The starting design is an antibody Fv modelled against the chemotaxis protein CheX from Helicobacter. Its VH domain lies mainly against a helical surface, while its VL domain meets an adjoining acidic loop. All structures and binding effects described here are computed, so they are plausible estimates rather than measurements.

Target sequence: MNIFRNSFIDVVEKTICITPEESLLALKEGYISSIEILESGIVIYIVTNKDFLRLLSIKLLAEDNPDEETLEDLSKEFTNLITGRAKVLLQEKGRSFTISTPTFYHDKIMENYNNGVHFHIDDAHCSIFMRGA

Starting design: VH: DVQLQESGPSLVKPSQTLSLTCSVTGDSITDTYWSWIRKFPGNRLEYMGYVGPTGFARYNPSLKSRISITRDTSKNQYYLDLNSVTTEDTATYYCANRSLIYWGQGTLVTVSA VL: DIVLTQSPATLSVTPGNSVSLSCRASQSVSDNLHWYQQKSHESPRLLIKYASTLHSGIPSRFRGRGRGTRFRLSINSVETEDFGMYFCQQSYRSPWTFGGGTKLEIK

The predicted pose of the binder on its target:
Amino acid sequence: MNIFRNSFIDVVEKTICITPEESLLALKEGYISSIEILESGIVIYIVTNKDFLRLLSIKLLAEDNPDEETLEDLSKEFTNLITGRAKVLLQEKGRSFTISTPTFYHDKIMENYNNGVHFHIDDAHCSIFMRGA
Amino acid sequence: DVQLQESGPSLVKPSQTLSLTCSVTGDSITDTYWSWIRKFPGNRLEYMGYVGPTGFARYNPSLKSRISITRDTSKNQYYLDLNSVTTEDTATYYCANRSLIYWGQGTLVTVSA
Amino acid sequence: DIVLTQSPATLSVTPGNSVSLSCRASQSVSDNLHWYQQKSHESPRLLIKYASTLHSGIPSRFRGRGRGTRFRLSINSVETEDFGMYFCQQSYRSPWTFGGGTKLEIK
């Protein structure tokens, strides 16, 4: 979990130019994408609300009012950025893993997970959940 | 300063693939989004699509079955492929950053038998 | 797609006079409307971002205003280097779209 916490902070600081604040409140529904770590079968779920994806849209896409298709694509892109950065951080420590392509979920609520970390920037929220290890 | 330059053929036959390269200098393409735009005869501009930092691309729905935008970060280049072209694809093609502040010079591509 | 309609199609002006160009959106784009100039054989040049914000290095004789569906670009005391095409562009929602342009020509 620490590797994904550190990856999140790195990616958000680089892309949004704000240091996110850690939260005790889990975001369990919203825009949900996952990536599987192929070697272990661990699945990383990233849950964002609309306000968080709008920040990404403004900073990365220069688009203030993204449609639902754009929000879905940003959820997948962000999940890819987080897990890709986590892969790089782990490689620097002499370990490696292979990641799947991202999957987006239209009607999921996070109810079954081993652990999670949660972040916010004002009303923009993001949670990272790990399952299967 | 960021500079962009388009390159590729100026003439393409109908039904073939139009392929263009954008070379970027003065900044890295790795962590940001990059665009293709075209201007038809008669001054109509069309935003074609973009490619992002993980290689994910998104396209104007009018082109979605024919267009591919890809990149090569080791060359600091990104590419446009437009399949199954017709004479209606004759246009000046521009590369630009996502926010459309930095533009290439444009390259005229004529589709003709 | 959000349609941007520019008027007039052509505007003839004597240098020193002022002009105003119109851009109308088919639905609200809030302030996500930008103005570009394109001279012959050049790429588009950003003039005004977010309806009214002058881009760095653009002369203060250019002014943008509007919100929602109706936008205007004004050029106070037109100079000879100002003639060319002017386009509005919206970034409110994908796909991004451009207006059909207004040609500013010297009378």

Numbering is sequential along each chain and follows no antibody scheme. Binder residues are labelled VH or VL, and unlabelled residues belong to CheX. VH Tyr33, VH Tyr50 and VH Arg98 gather around Leu61, while CDR-H2 reaches from Asp67 to Leu81. The VL loops contact Ala62 through Asn65.

## Design 1: VL p.Arg93Ser

VL Arg93, in CDR-L3, only grazes Glu63 and Asn65. With serine in its place, predicted affinity rises, and this design becomes the running best.

Serine makes equally little contact, but VL Tyr92 now rests against Asp64, and VL Asp31 no longer sits near that like charge. The benefit may come from how the surrounding loops settle.

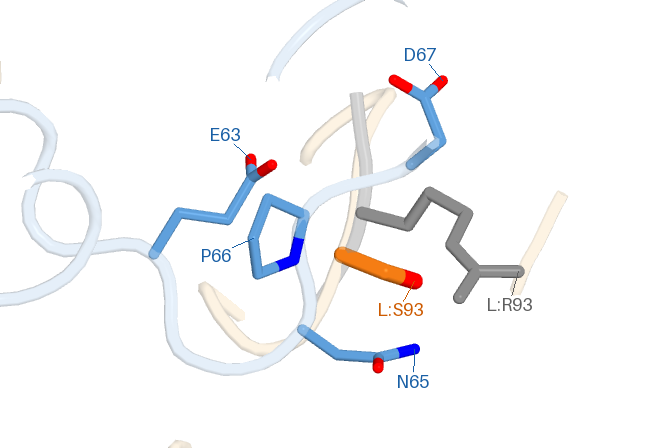
VL p.Arg93Ser near Glu63 and Asn65, with the old side chain gray, the new one orange and target residues blue. In every panel, a dashed line is a polar contact in that particular model; a bond that most other predictions lack is treated as absent in the text.

## Design 2: VH p.Arg58Ser

In CDR-H2, VH Arg58 forms salt bridges with Asp67, Glu69 and Asp73 and a hydrogen bond with Thr70. The mutation to serine is predicted to be roughly neutral, so the running best stands.

Serine has no lasting contact with CheX, although VH Thr54 and VH Phe56 trade some old contacts for new ones. Arginine's salt bridges may barely repay the cost of shedding water and immobilizing a long side chain.

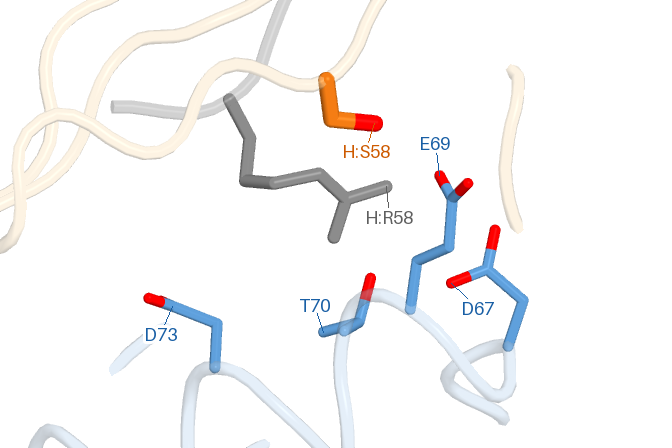
VH p.Arg58Ser with Asp67, Glu69, Thr70 and Asp73.

## Design 3: VL p.Trp96Phe

VL Trp96, in CDR-L3, lies against Ala62 and Glu63 and donates a hydrogen bond to the latter. Phenylalanine is predicted to be beneficial and is carried forward.

The smaller ring touches both residues but cannot make the hydrogen bond. Fit therefore seems to matter more here than that polar contact.

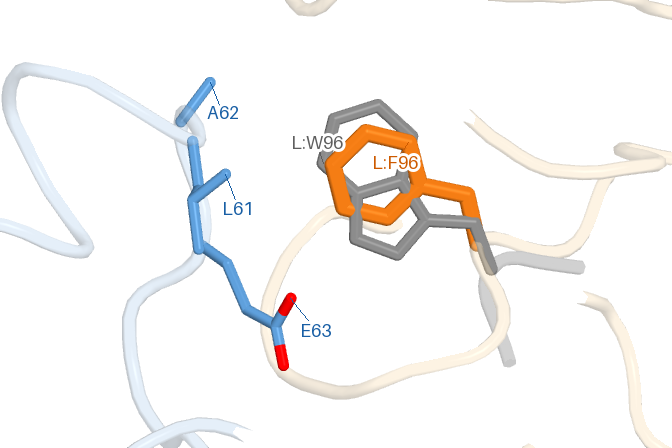
VL p.Trp96Phe beside Leu61, Ala62 and Glu63.

## Design 4: VH p.Tyr33Arg

The ring of VH Tyr33, in CDR-H1, covers Leu60 and Leu61. When arginine replaces it, predicted affinity falls sharply, and tyrosine stays.

The complex cannot be modelled with confidence, so the new contacts are unknown. A charged side chain is probably a poor partner for these leucines.

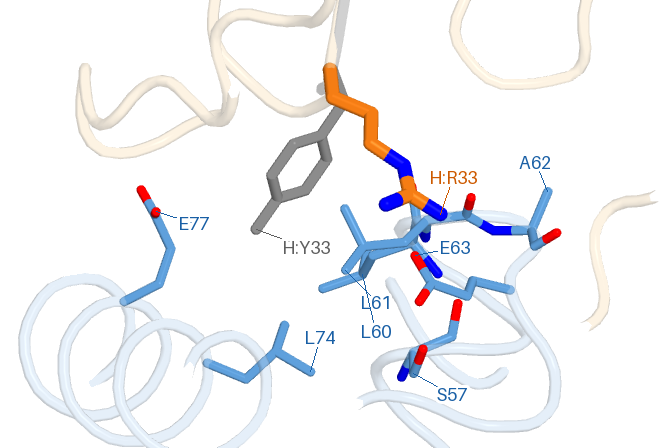
VH p.Tyr33Arg laid onto the earlier design's pose, near Leu60, Leu61 and Glu77.

## Design 5: VH p.Arg58Lys

In the running best, VH Arg58 touches Thr70 and pairs with Glu69. Changing it to lysine raises predicted affinity, giving a new running best.

Lysine forms salt bridges with Asp67 and Glu69 and hydrogen bonds to Thr70. Since serine roughly matches arginine, charge alone is an unlikely explanation. Lysine's compact charged tip may fit better between these acids.

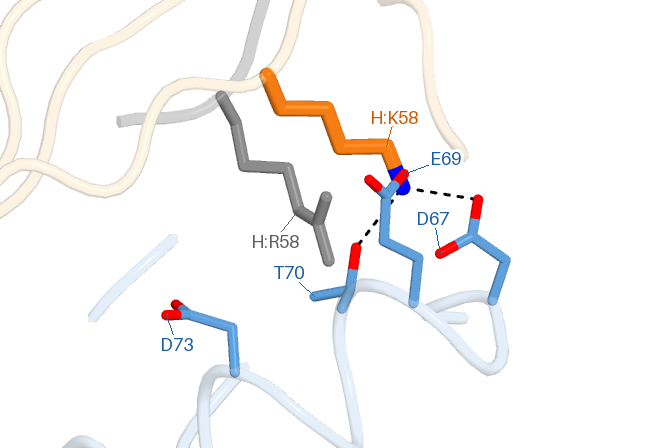
VH p.Arg58Lys among Asp67, Glu69, Thr70 and Asp73.

## Design 6: VH p.Pro53Lys and VH p.Phe56Ser

Both mutations lie in CDR-H2, where VH Pro53 touches Glu77 and VH Phe56 rests on Glu69 and Asp73. The pair is predicted to be strongly deleterious and is discarded.

The lysine makes a backbone hydrogen bond to Glu77. The serine also bonds to Glu77 and touches Asp73, while VH Lys58 loses its salt bridge with Glu69. Lost proline rigidity or lost aromatic packing could be responsible, but their effects cannot be separated.

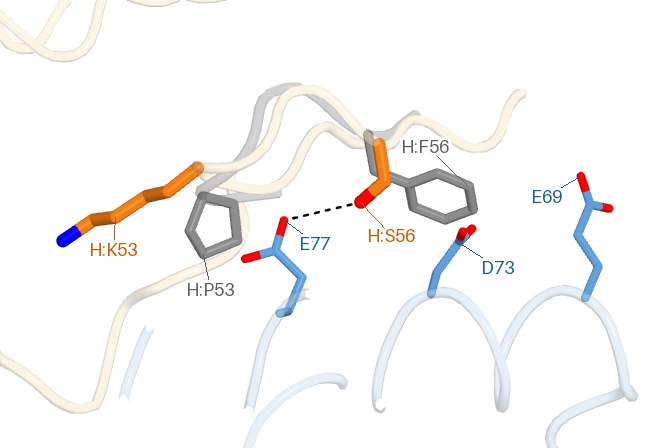
VH p.Pro53Lys and VH p.Phe56Ser with Glu69, Asp73 and Glu77.

## Design 7: VH p.Arg98Asn

From CDR-H3, VH Arg98 presses against Leu61, hydrogen bonds to its backbone and forms a salt bridge with Glu63. Asparagine brings a large fall in predicted affinity, so arginine is retained.

The Leu61 contacts survive, but the salt bridge disappears, as do the bonds from VL Ser94 to Glu63 and VH Lys58 to Glu69. This suggests that Glu63 needs a positive partner here.

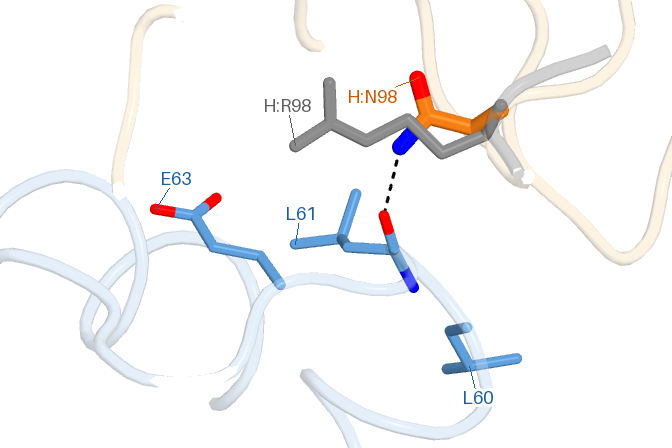
VH p.Arg98Asn beside Leu60, Leu61 and Glu63.

## Design 8: VL p.Phe96Tyr

This mutation adds a hydroxyl to VL Phe96, which lies against Glu63. Predicted affinity falls, and the running best keeps phenylalanine.

Tyrosine hydrogen bonds to Glu63, but that residue's salt bridge with VH Arg98 is lost. Tryptophan and tyrosine both donate to Glu63 and both trail phenylalanine, suggesting that extra bulk or polarity disturbs this spot.

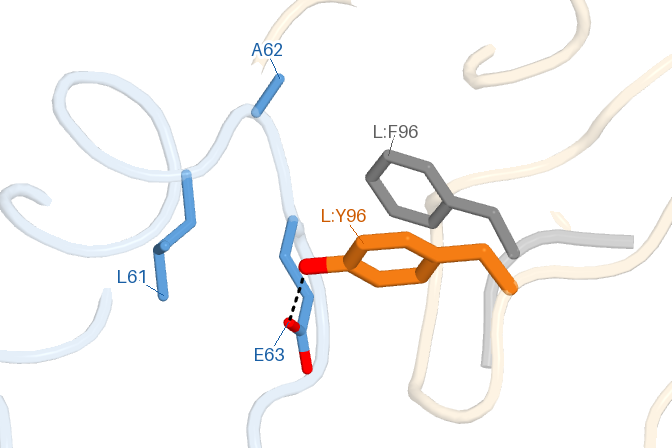
VL p.Phe96Tyr with Leu61, Ala62 and Glu63.

## Design 9: VL p.Asn32Asp

VL Asn32, in CDR-L1, touches Asp64 and hydrogen bonds to it. Aspartate is predicted to be deleterious and is not adopted.

The similarly shaped side chain still meets Asp64, but the hydrogen bond gives way to neighboring negative charges. Repulsion is the likely cause.

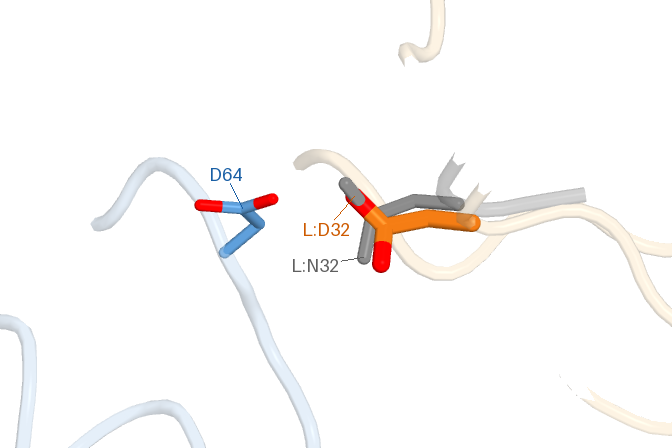
VL p.Asn32Asp next to Asp64.

## Design 10: VL p.Tyr92Pro

VL Tyr92, in CDR-L3, lies along Asp64 and Asn65, bonding backbone to backbone with both. With proline, predicted affinity falls steeply, leaving the running best unchanged.

Proline keeps the Asp64 contacts but loses Asn65, and VL Asn32 no longer hydrogen bonds to Asp64. Lacking an amide hydrogen and restricting the loop's shape, proline probably disrupts the backbone pairing.

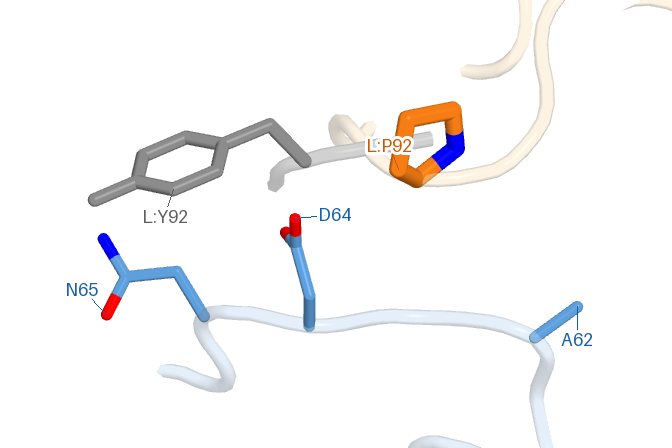
VL p.Tyr92Pro with Ala62, Asp64 and Asn65.

## Design 11: VL p.Ser93Leu

Leucine replaces VL Ser93, which only brushes Glu63 and Asn65. The mutation is predicted to be highly deleterious, and serine remains.

No reliable binding arrangement emerges, so contacts cannot explain the result. Serine also outperforms arginine, which may mean that this loop prefers a small polar residue.

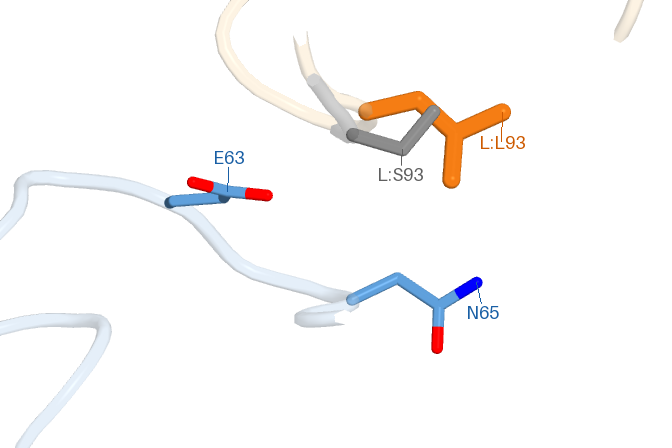
VL p.Ser93Leu near Glu63 and Asn65.

## Design 12: VH p.Phe56Trp

VH Phe56 spans Glu69 and Asp73. Enlarging it to tryptophan leaves predicted affinity essentially unchanged, and the mutation is not kept.

Tryptophan touches the same residues, so the additional ring surface apparently offers little.

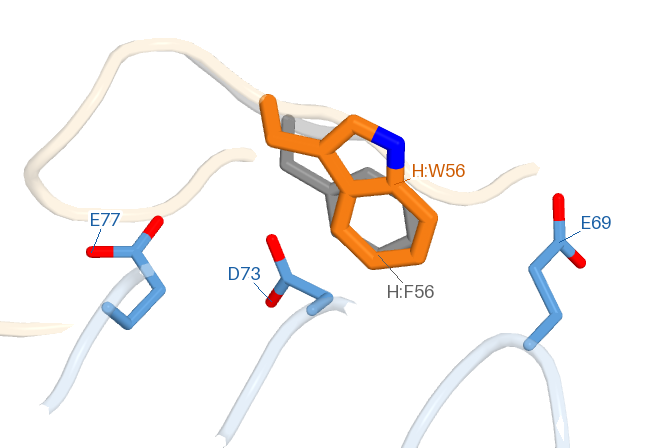
VH p.Phe56Trp beside Glu69, Asp73 and Glu77.

## Design 13: VH p.Tyr33Leu and VH p.Ser99Thr

VH Tyr33 contacts Leu60 and Leu61, whereas VH Ser99, in CDR-H3, scarcely reaches Ala62. Together, the mutations lower predicted affinity greatly, and neither is carried forward.

Threonine now sits against Ala62, but leucine reaches only Leu61, and CDR-H2 loses contacts with Glu69. Reduced coverage of the target's leucines would fit the earlier arginine result at VH position 33, although threonine may share the blame.

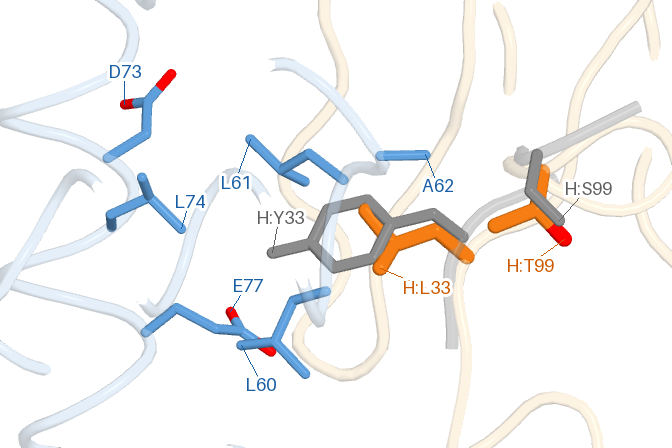
VH p.Tyr33Leu and VH p.Ser99Thr around Leu60, Leu61 and Ala62.

## Design 14: VH p.Thr54Ile and VH p.Phe56Leu

In CDR-H2, VH Thr54 touches Glu77, and VH Phe56 meets Glu69 and Asp73. Predicted affinity rises with this pair, which joins the running best.

Isoleucine nestles against Lys76, Glu77, Asn80 and Pro102 and makes a backbone hydrogen bond to Glu77. Leucine contacts Asp73 and Lys76. Broader packing, perhaps against the hydrocarbon portions of the polar side chains, appears to outweigh the lost salt bridge between VH Lys58 and Glu69. Neither mutation can be credited alone.

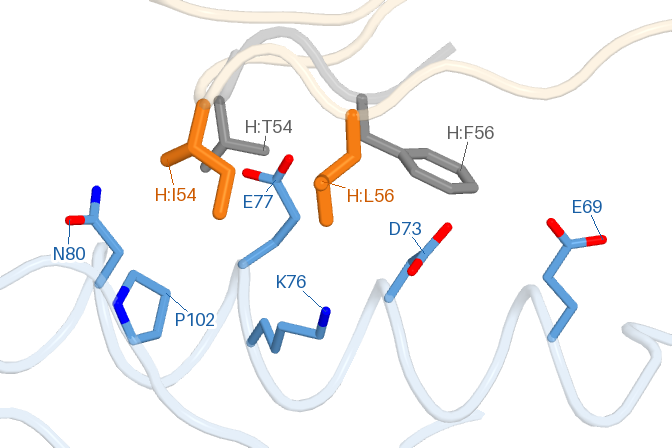
VH p.Thr54Ile and VH p.Phe56Leu with Asp73, Lys76, Glu77, Asn80 and Pro102.

## What CheX asks of a binder

Design 14 is the best overall, with a confidently modelled interface and predicted affinity far above that of the start. It carries VH p.Thr54Ile, VH p.Phe56Leu, VH p.Arg58Lys, VL p.Arg93Ser and VL p.Trp96Phe.

Final design: VH: DVQLQESGPSLVKPSQTLSLTCSVTGDSITDTYWSWIRKFPGNRLEYMGYVGPIGLAKYNPSLKSRISITRDTSKNQYYLDLNSVTTEDTATYYCANRSLIYWGQGTLVTVSA VL: DIVLTQSPATLSVTPGNSVSLSCRASQSVSDNLHWYQQKSHESPRLLIKYASTLHSGIPSRFRGRGRGTRFRLSINSVETEDFGMYFCQQSYSSPFTFGGGTKLEIK

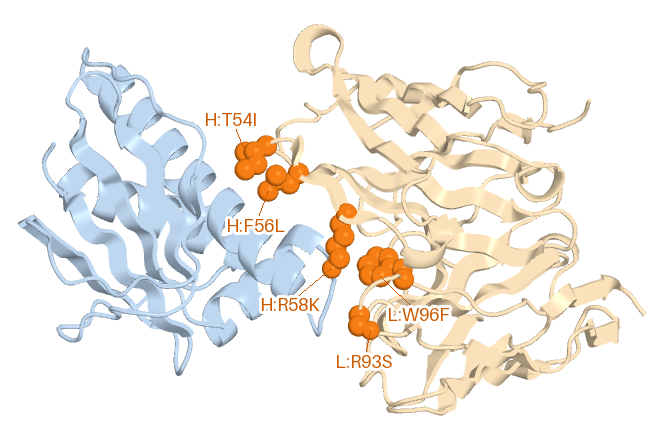
The whole final complex, with CheX pale blue, the binder pale orange and side chains that differ from the start as orange spheres.

The predictions favor aromatic cover for Leu60 and Leu61 from VH Tyr33, with positive charges placed at VH Arg98 for Glu63 and VH Lys58 for Asp67. Along the acidic loop, they favor neutral VL Asn32, backbone pairing through VL Tyr92, small VL Ser93 and the nonpolar ring of VL Phe96. Against the helix from Asp73 to Asn80, they favor aliphatic VH Ile54 and VH Leu56 as a pair.

They argue against placing a charge over the leucines, removing Glu63's positive partner or facing Asp64 with another acid. Proline at VL position 92, bulk at VL position 93, and the combination of VH Lys53 and VH Ser56 are also disfavored. An added hydrogen bond does not by itself improve predicted affinity, and should be weighed against the packing and charge pairing it displaces.